A nanobody against an MPN domain-containing protein

The nanobody covered a surface built around a tryptophan-bearing loop, with a helix and a strand alongside, on an MPN domain-containing protein from a Deltaproteobacteria bacterium. All structures and binding effects described here were computed, not measured.

Target: MVIGIYLSTLELMRDLKISSYVLDMMLRHAEREYPNEACGIVIGPKTKRVALGVFPVKNIQDELHARDPQRYPRQAKTAYQMDPKEVKVVEKEAESKAFEPKLFYHSHPDHAVYFSDEDKAMACPWGEPSYPEVGHVVISVEQGKARAASEFYWNSMTKTFEERKLR

Starting nanobody: EVQLVESGGGLVQAGGSLRLFCAASGFTVSTYDVAWLRQAPGKRREWVALIKPDGSLKYADSVKDRFTISRDNAKNTVSLQMNSLKPEDTAIYFCARYDPGGNLLWGQGTQVTVSS

Backbone model:
Amino acid sequence: MVIGIYLSTLELMRDLKISSYVLDMMLRHAEREYPNEACGIVIGPKTKRVALGVFPVKNIQDELHARDPQRYPRQAKTAYQMDPKEVKVVEKEAESKAFEPKLFYHSHPDHAVYFSDEDKAMACPWGEPSYPEVGHVVISVEQGKARAASEFYWNSMTKTFEERKLR
Amino acid sequence: EVQLVESGGGLVQAGGSLRLFCAASGFTVSTYDVAWLRQAPGKRREWVALIKPDGSLKYADSVKDRFTISRDNAKNTVSLQMNSLKPEDTAIYFCARYDPGGNLLWGQGTQVTVSS
């Protein structure tokens, strides 16, 4: 008996492995940064579809806001910008191991998990992602506790982001 | 410290031309996606032109065939030649670098005003 929605298995395959340990590391980082947005990068082998190394990255949004509030009107409670110096350190670490970025993550303090228009604009500065193979994990942190997380990943056939619930 | 400084903006009549320059420091322009963005009053920031490390170019439909992005690796600059300017091209133009992690690093911008 078949009940439900017929979907192409090729169109629904998201096979990047994210262990509960890797997920929990992202969740704990998000809780530590509450009420600010946390952000970071997860790296893994170029040759395998697995996310292994979690790298918390400093959110410099408040520093940017303080320096230029007209350009950066939002603060770290509702926005993030990864510190470029720390991103470069993660890139060097990945290169030294033949690893690559697998996930970018950030948190939404006191808001639900969703991939906002702002998140899409940041991921797709040219109408399509600059990193189409890298998933975006969004973590909801409510009152200092991580409550939900999903991965949003690019489907190049439909040219849309699709959601995979992680917690 | 990574910095992007835009220049070359100004007031120009419709049909005219203007060339913008982006001076980069703290990184090599040929190793990143570098783009021109613009933001008109009351509107969202939008991209207009992109040059990738491999030299490939991409343009928004609204500026295609009128704008040309180029890169000078010796001077570590990116420029935007804007021809056949229209009043709707009026905006602050920003030079931006796209980082891993989904960030845009961008400069202070340069104002372009196209009068009828």
């Amino acid at each position: 008996m078949v009940i439900g929605i017929y979907l192409s298995t090729l169109e629904l395959m998201r096979d990047l492995k994210i262990s509960s340990y890797v997920l929990d590391m992202m969740l704990r980082h998000a809780e530590r940064e509450y009420p600010n947005e946390a952000c970071g990068i997860v790296i893994g082998p170029k040759t395998k579809r697995v996310a292994l190394g979690v790298f918390p990255v400093k959110n410099i949004q408040d520093e940017l806001h303080a320096r230029d509030p007209q350009r950066y009107p939002r603060q770290a409670k509702t926005a993030y910008q990864m510190d470029p110096k720390e991103v470069k350190v993660v890139e060097k670490e990945a290169e030294s191991k033949a690893f690559e970025p697998k996930l970018f993550y950030h948190s939404h303090p006191d808001h639900a998990v969703y991939f906002s228009d702002e998140d899409k604009a940041m991921a797709c500065p040219w109408g399509e992602p600059s990193y189409p193979e890298v998933g975006h994990v969004v973590i909801s942190v409510e009152q200092g506790k991580a409550r939900a997380a999903s991965e949003f990943y690019w489907n190049s056939m439909t040219k849309t982001f699709e959601e995979r619930k992680l917690r | 410290e990574v910095q992007l400084v835009e220049s070359g903006g100004g007031l120009v009549q419709a049909g005219g031309s203007l060339r913008l320059f982006c001076a980069a420091s703290g990184f090599t322009v040929s190793t990143y996606d570098v783009a021109w963005l613009r933001q008109a009053p009351g509107k969202r920031r939008e991209w207009v032109a992109l040059i990738k490390p491999d030299g490939s170019l991409k343009y928004a439909d609204s500026v295609k065939d009128r704008f040309t992005i180029s890169r000078d690796n010796a001077k570590n600059t990116v420029s935007l030649q804007m021809n056949s300017l229209k009043p709707e091209d009026t905006a602050i133009y920003f030079c931006a670098r796209y980082d891993p992690g989904g960030n845009l690093l961008w400069g202070q911008g340069t104002q372009v005003t196209v009068s009828s």

Residues are numbered sequentially along each chain, without an antibody numbering scheme, and all mutations were in the binder. The starting design, which served as the first lead, surrounded target Trp126 with Asp33, Ala35, Trp47, Leu50 and Tyr98. Each candidate was made from the current lead and compared with it.

Y98I/P100N, in CDR3, ranked far worse. Binder Tyr98 had hydrogen-bonded to the backbone of target Met122 and Ala123, while Pro100 lay against target Val87, Phe104 and Tyr131. The candidate could not be placed reliably, perhaps because isoleucine lacks a side-chain hydrogen-bond donor and asparagine is polar for that hydrophobic patch.

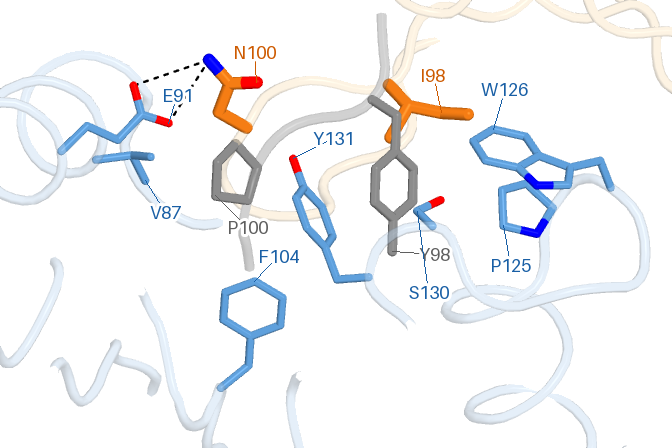
P100N/Y98I near target Phe104, Trp126 and Tyr131, with old side chains gray, new ones orange and target residues blue. Only one of the repeated predictions is pictured each time, with dashes for its possible hydrogen bonds; the description keeps to bonds found in a majority of the models.

D33A/P53R was predicted to improve binding and became the current lead. In CDR1, Ala33 gave up the aspartate's hydrogen bond to target Ser130 but still touched Trp126. In CDR2, where proline had no lasting contact, Arg53 reached the target's Ser130 backbone and Tyr131 and formed a salt bridge with Glu133. Binder Lys52 also paired with target Glu128. A more positive binder plausibly suited this acidic loop, though neither mutation was tested alone.

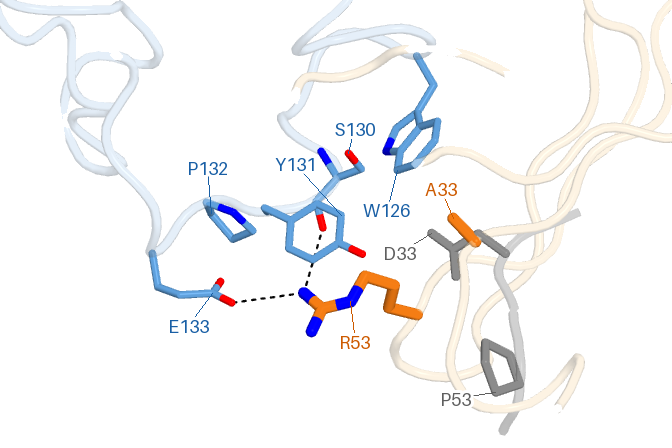
D33A/P53R with target Trp126, Ser130, Tyr131 and Glu133.

A33V/L50A ranked worse. Binder Val33 added contacts with target Ser130 and Tyr131, and Ala50 in CDR2 still met target Trp126, but binder Arg53 lost its hydrogen bond to Ser130. Shortening the leucine may have left the tryptophan less well covered.

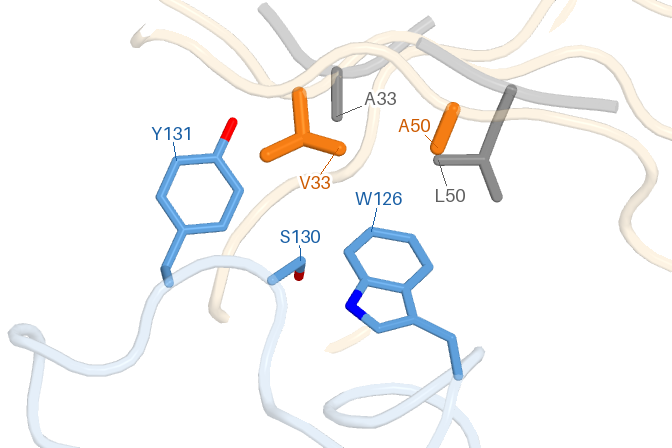
A33V/L50A with target Trp126, Ser130 and Tyr131.

With T31S in CDR1, predicted binding was weaker. The threonine had no persistent contact, and the serine only grazed target Glu91 and Tyr131. Binder Arg53 lost its bonds to target Ser130 and Glu133, suggesting an indirect effect on loop position.

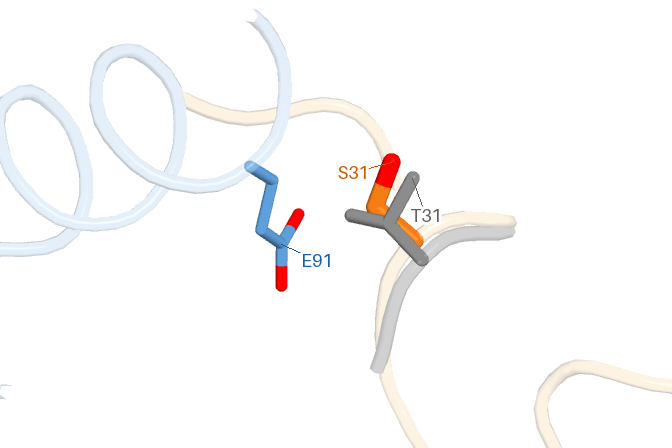
T31S near target Glu91, with the old binder laid onto the new pose.

L50Y/K58P, in CDR2, was predicted to destabilize the complex severely. Both original residues had touched target Trp126; Tyr50 still did, but Pro58 fell out of contact. Binder Ala33 also left Trp126, and Arg53 lost target Glu133. Either the bulkier ring or proline's backbone constraint could have disturbed the fit.

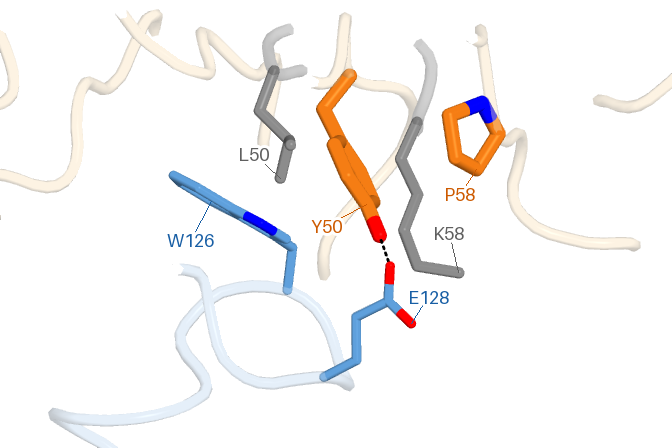
L50Y/K58P with target Trp126 and Glu128.

A33V/N103E ranked far worse. In the current lead, Ala33 touched target Trp126, while Asn103 in CDR3 hydrogen-bonded to the backbone of target Tyr80 and lay against Gln81 and Met122. No dependable binding mode emerged for the candidate, leaving open whether the valine or the added negative charge was responsible.

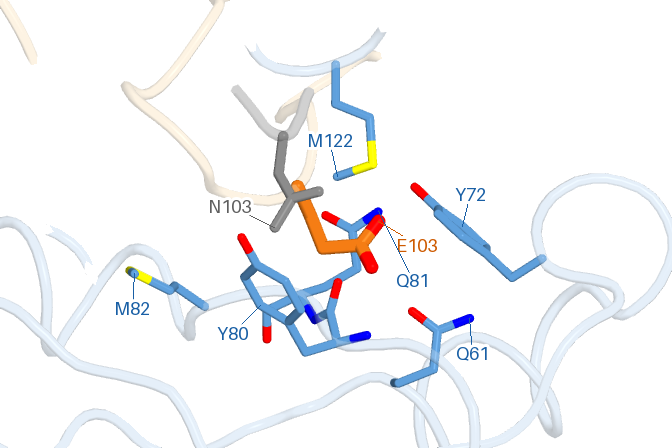
N103E near target Tyr80, Gln81 and Met122, with the variant laid onto the earlier design's pose.

G26R/G101S was predicted to impair binding greatly. Binder Gly26 in CDR1 had made a backbone hydrogen bond to target Lys88, and Gly101 in CDR3 had brushed target Tyr80, Phe104, Met122 and His136. The candidate's placement was uncertain. Arginine near a lysine, or any side chain in a space suited to glycine, may have been unfavorable.

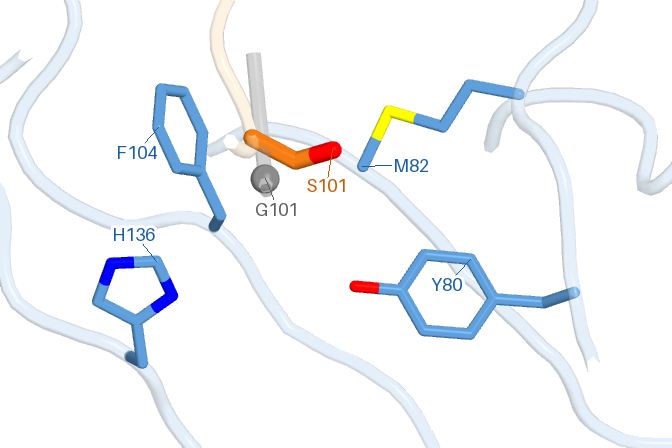
G101S with target Tyr80, Met82, Phe104 and His136.

Y98Q/P100F ranked far better and became the current lead. Binder Tyr98 had by then only rested against target Pro125 and Trp126, whereas Gln98 hydrogen-bonded to Met122, Ser130 and Tyr131. Pro100 had touched target Ile41, Val87 and Phe104; Phe100 spread across Ile41, Glu91, Ala94, Pro101, Phe104 and Tyr131. The pose shifted, releasing target Lys88. A flexible amide along the loop and a ring in the largely hydrophobic patch both made chemical sense, but their shares were not separated.

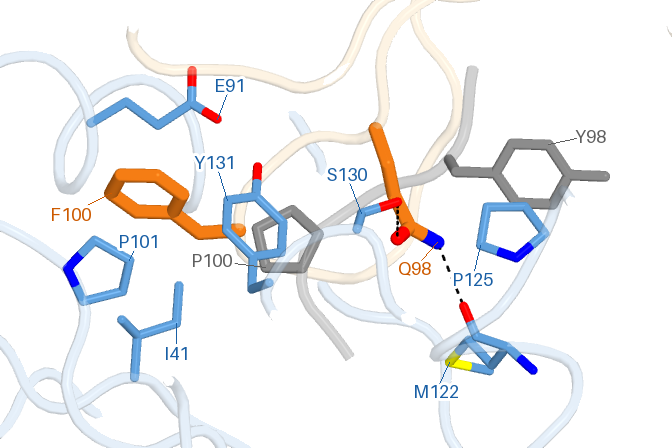
P100F/Y98Q with target Ile41, Glu91, Met122, Ser130 and Tyr131.

F100W strengthened predicted binding further and was carried forward. Binder Trp100 retained the backbone hydrogen bond to target Glu91 and the phenylalanine's other partners except Ile41. Binder Ala33 settled against target Ser130 and Tyr131, although Arg97 lost a salt bridge to target Glu91. The larger ring probably filled the patch more completely.

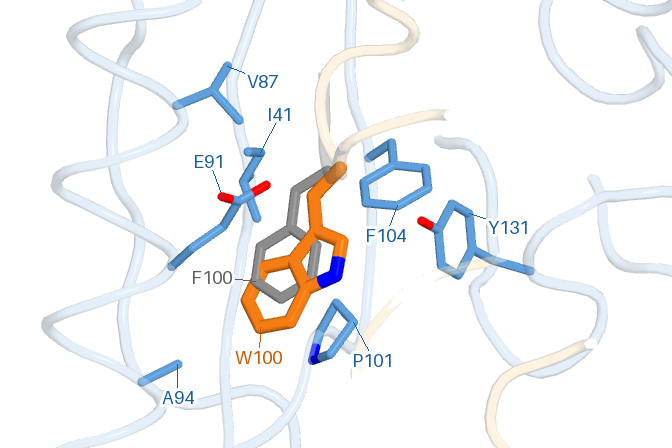
F100W with target Glu91, Ala94, Pro101, Phe104 and Tyr131.

A33D, which restored the starting residue, was predicted to impair binding. Binder Ala33 had fitted against target Ser130 and Tyr131, with a backbone hydrogen bond to the latter; aspartate barely reached Ser130. This close approach apparently suited a small nonpolar group better than a charge that needs water.

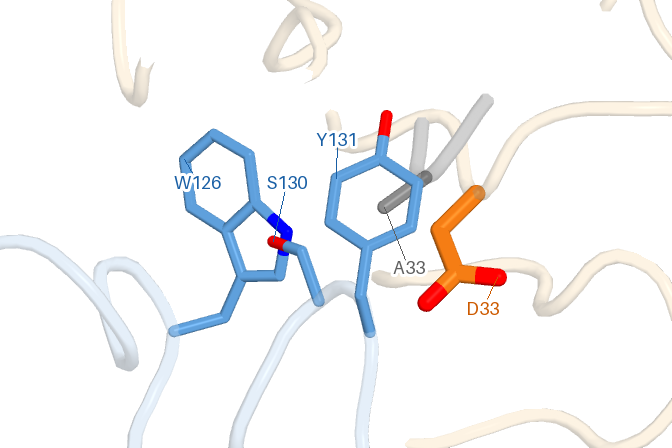
A33D with target Trp126, Ser130 and Tyr131.

A96M, at the base of CDR3, ranked worse. Methionine touched target Trp126 as alanine had, but binder Leu37 and Gln98 lost that contact, and Trp47 lost target Gly127. The longer side chain seemed to crowd the tryptophan's pocket.

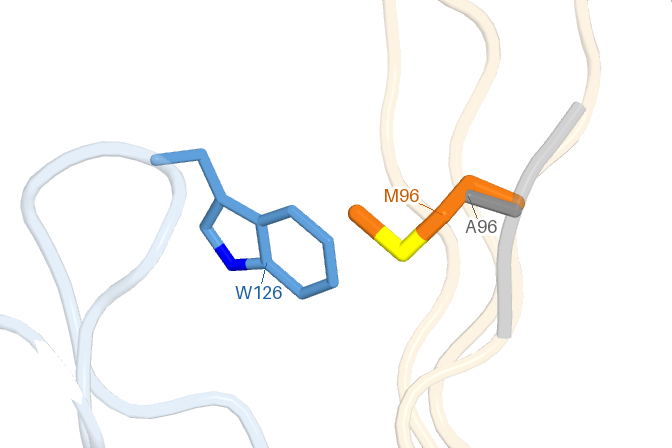
A96M beside target Trp126.

Predicted binding was also weaker with R97F in CDR3. Both arginine and phenylalanine only skimmed target Trp126, and binder Leu104 gained a contact with target Pro125. These contacts did not explain the decline.

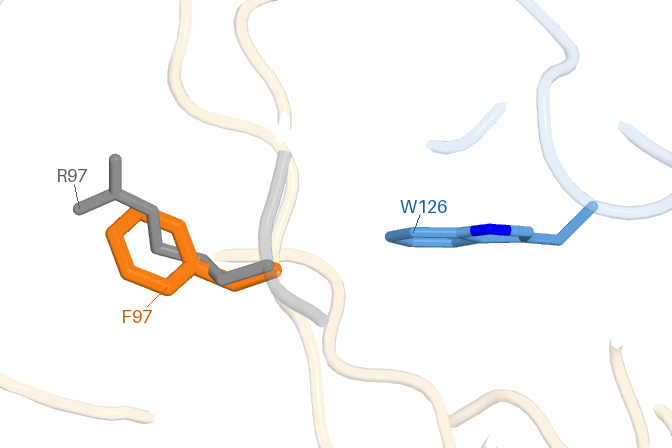
R97F beside target Trp126.

R53L/D99E ranked far worse. Binder Arg53 had formed salt bridges with target Glu100 and Glu133; leucine kept only the contact with Tyr131. In CDR3, Asp99 had lain against target Val87, close to the like charge of Glu91, whereas Glu99 merely brushed Tyr131. Losing the charge pairing was a likely cost, though either mutation could have contributed.

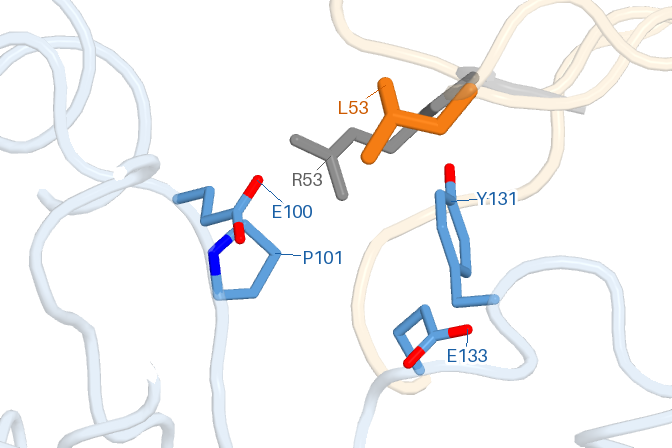
R53L with target Glu100, Pro101, Tyr131 and Glu133.

L50W/R53W was predicted to destabilize the complex. Binder Trp50 extended the leucine's contact with target Trp126 to Glu128 and Pro129. Trp53 lay against target Glu100, Pro101 and Tyr131 but could not form the arginine's salt bridges. The added aromatic surface apparently failed to compensate.

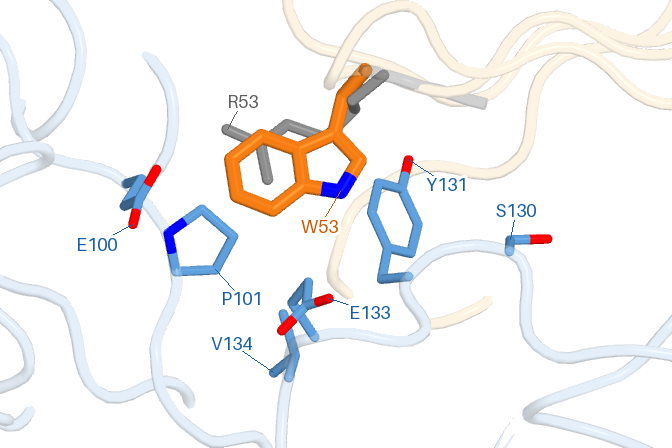
R53W with target Glu100, Pro101, Tyr131 and Glu133.

N103G weakened predicted binding. Binder Asn103 had hydrogen-bonded to the backbone of target Met82 and rested on Pro84, while glycine held no contact. The mutation probably removed an anchor and may have loosened CDR3.

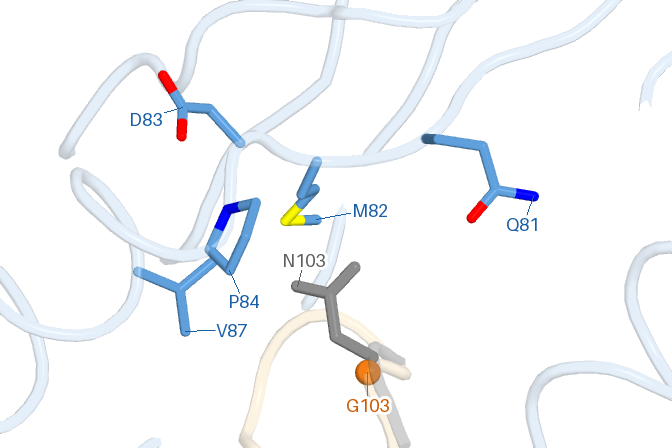
N103G with target Gln81, Met82 and Pro84.

Q98F ranked far worse. Phenylalanine kept the glutamine's contact with target Pro125 and backbone bond to Tyr131, but lost the hydrogen bonds to Met122 and Ser130. Binder Ala35 and Leu37 also came away from target Trp126. The position appeared to need a slender polar side chain.

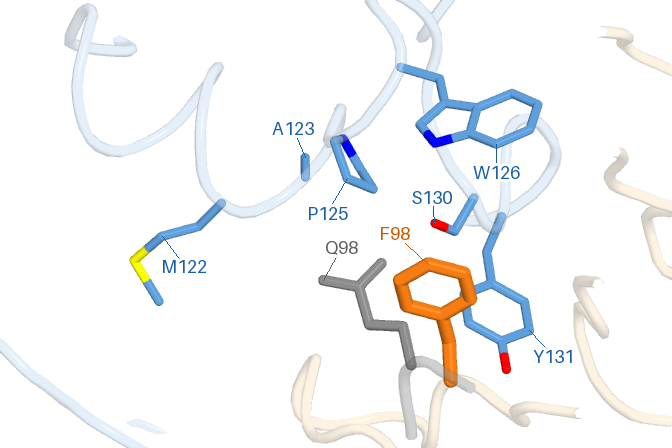
Q98F with target Met122, Pro125, Trp126, Ser130 and Tyr131.

The best design overall carried D33A/P53R/Y98Q/P100W. It ranked far better than the start, and its interface was predicted with confidence.

Final nanobody: EVQLVESGGGLVQAGGSLRLFCAASGFTVSTYAVAWLRQAPGKRREWVALIKRDGSLKYADSVKDRFTISRDNAKNTVSLQMNSLKPEDTAIYFCARQDWGGNLLWGQGTQVTVSS

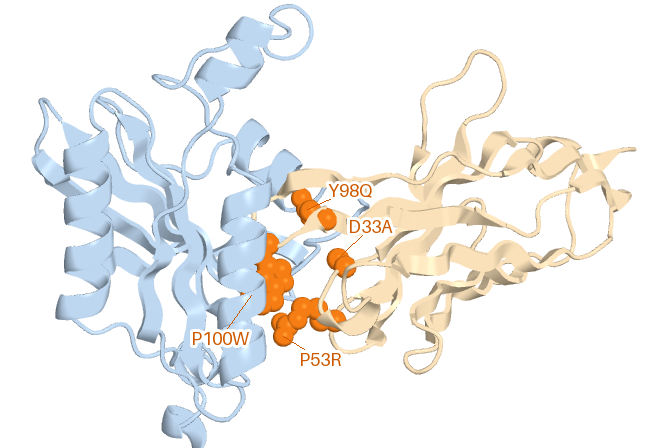
The final complex, with the target pale blue, the binder pale orange and side chains that differ from the start as orange spheres.

The predictions favored a binder that enclosed target Trp126 with Ala35, Leu37, Trp47, Leu50, Ala96 and Leu104. They favored a large aromatic at binder position 100 against target Ala94, Pro101, Phe104 and Tyr131, glutamine at 98 to hydrogen-bond with target Met122 and Ser130, alanine at 33 beside target Tyr131, and asparagine at 103 for the target's Met82 backbone. Positive charges at binder positions 52, 53 and 58 complemented target Glu100, Glu128 and Glu133.

They disfavored aspartate at binder position 33, extra bulk at 96, phenylalanine at 97 or 98, glycine at 103 and serine at 31. Replacing binder Leu50, Arg53, Gly26 or Gly101 also ranked worse, but those mutations came only in pairs, so that caution was less certain.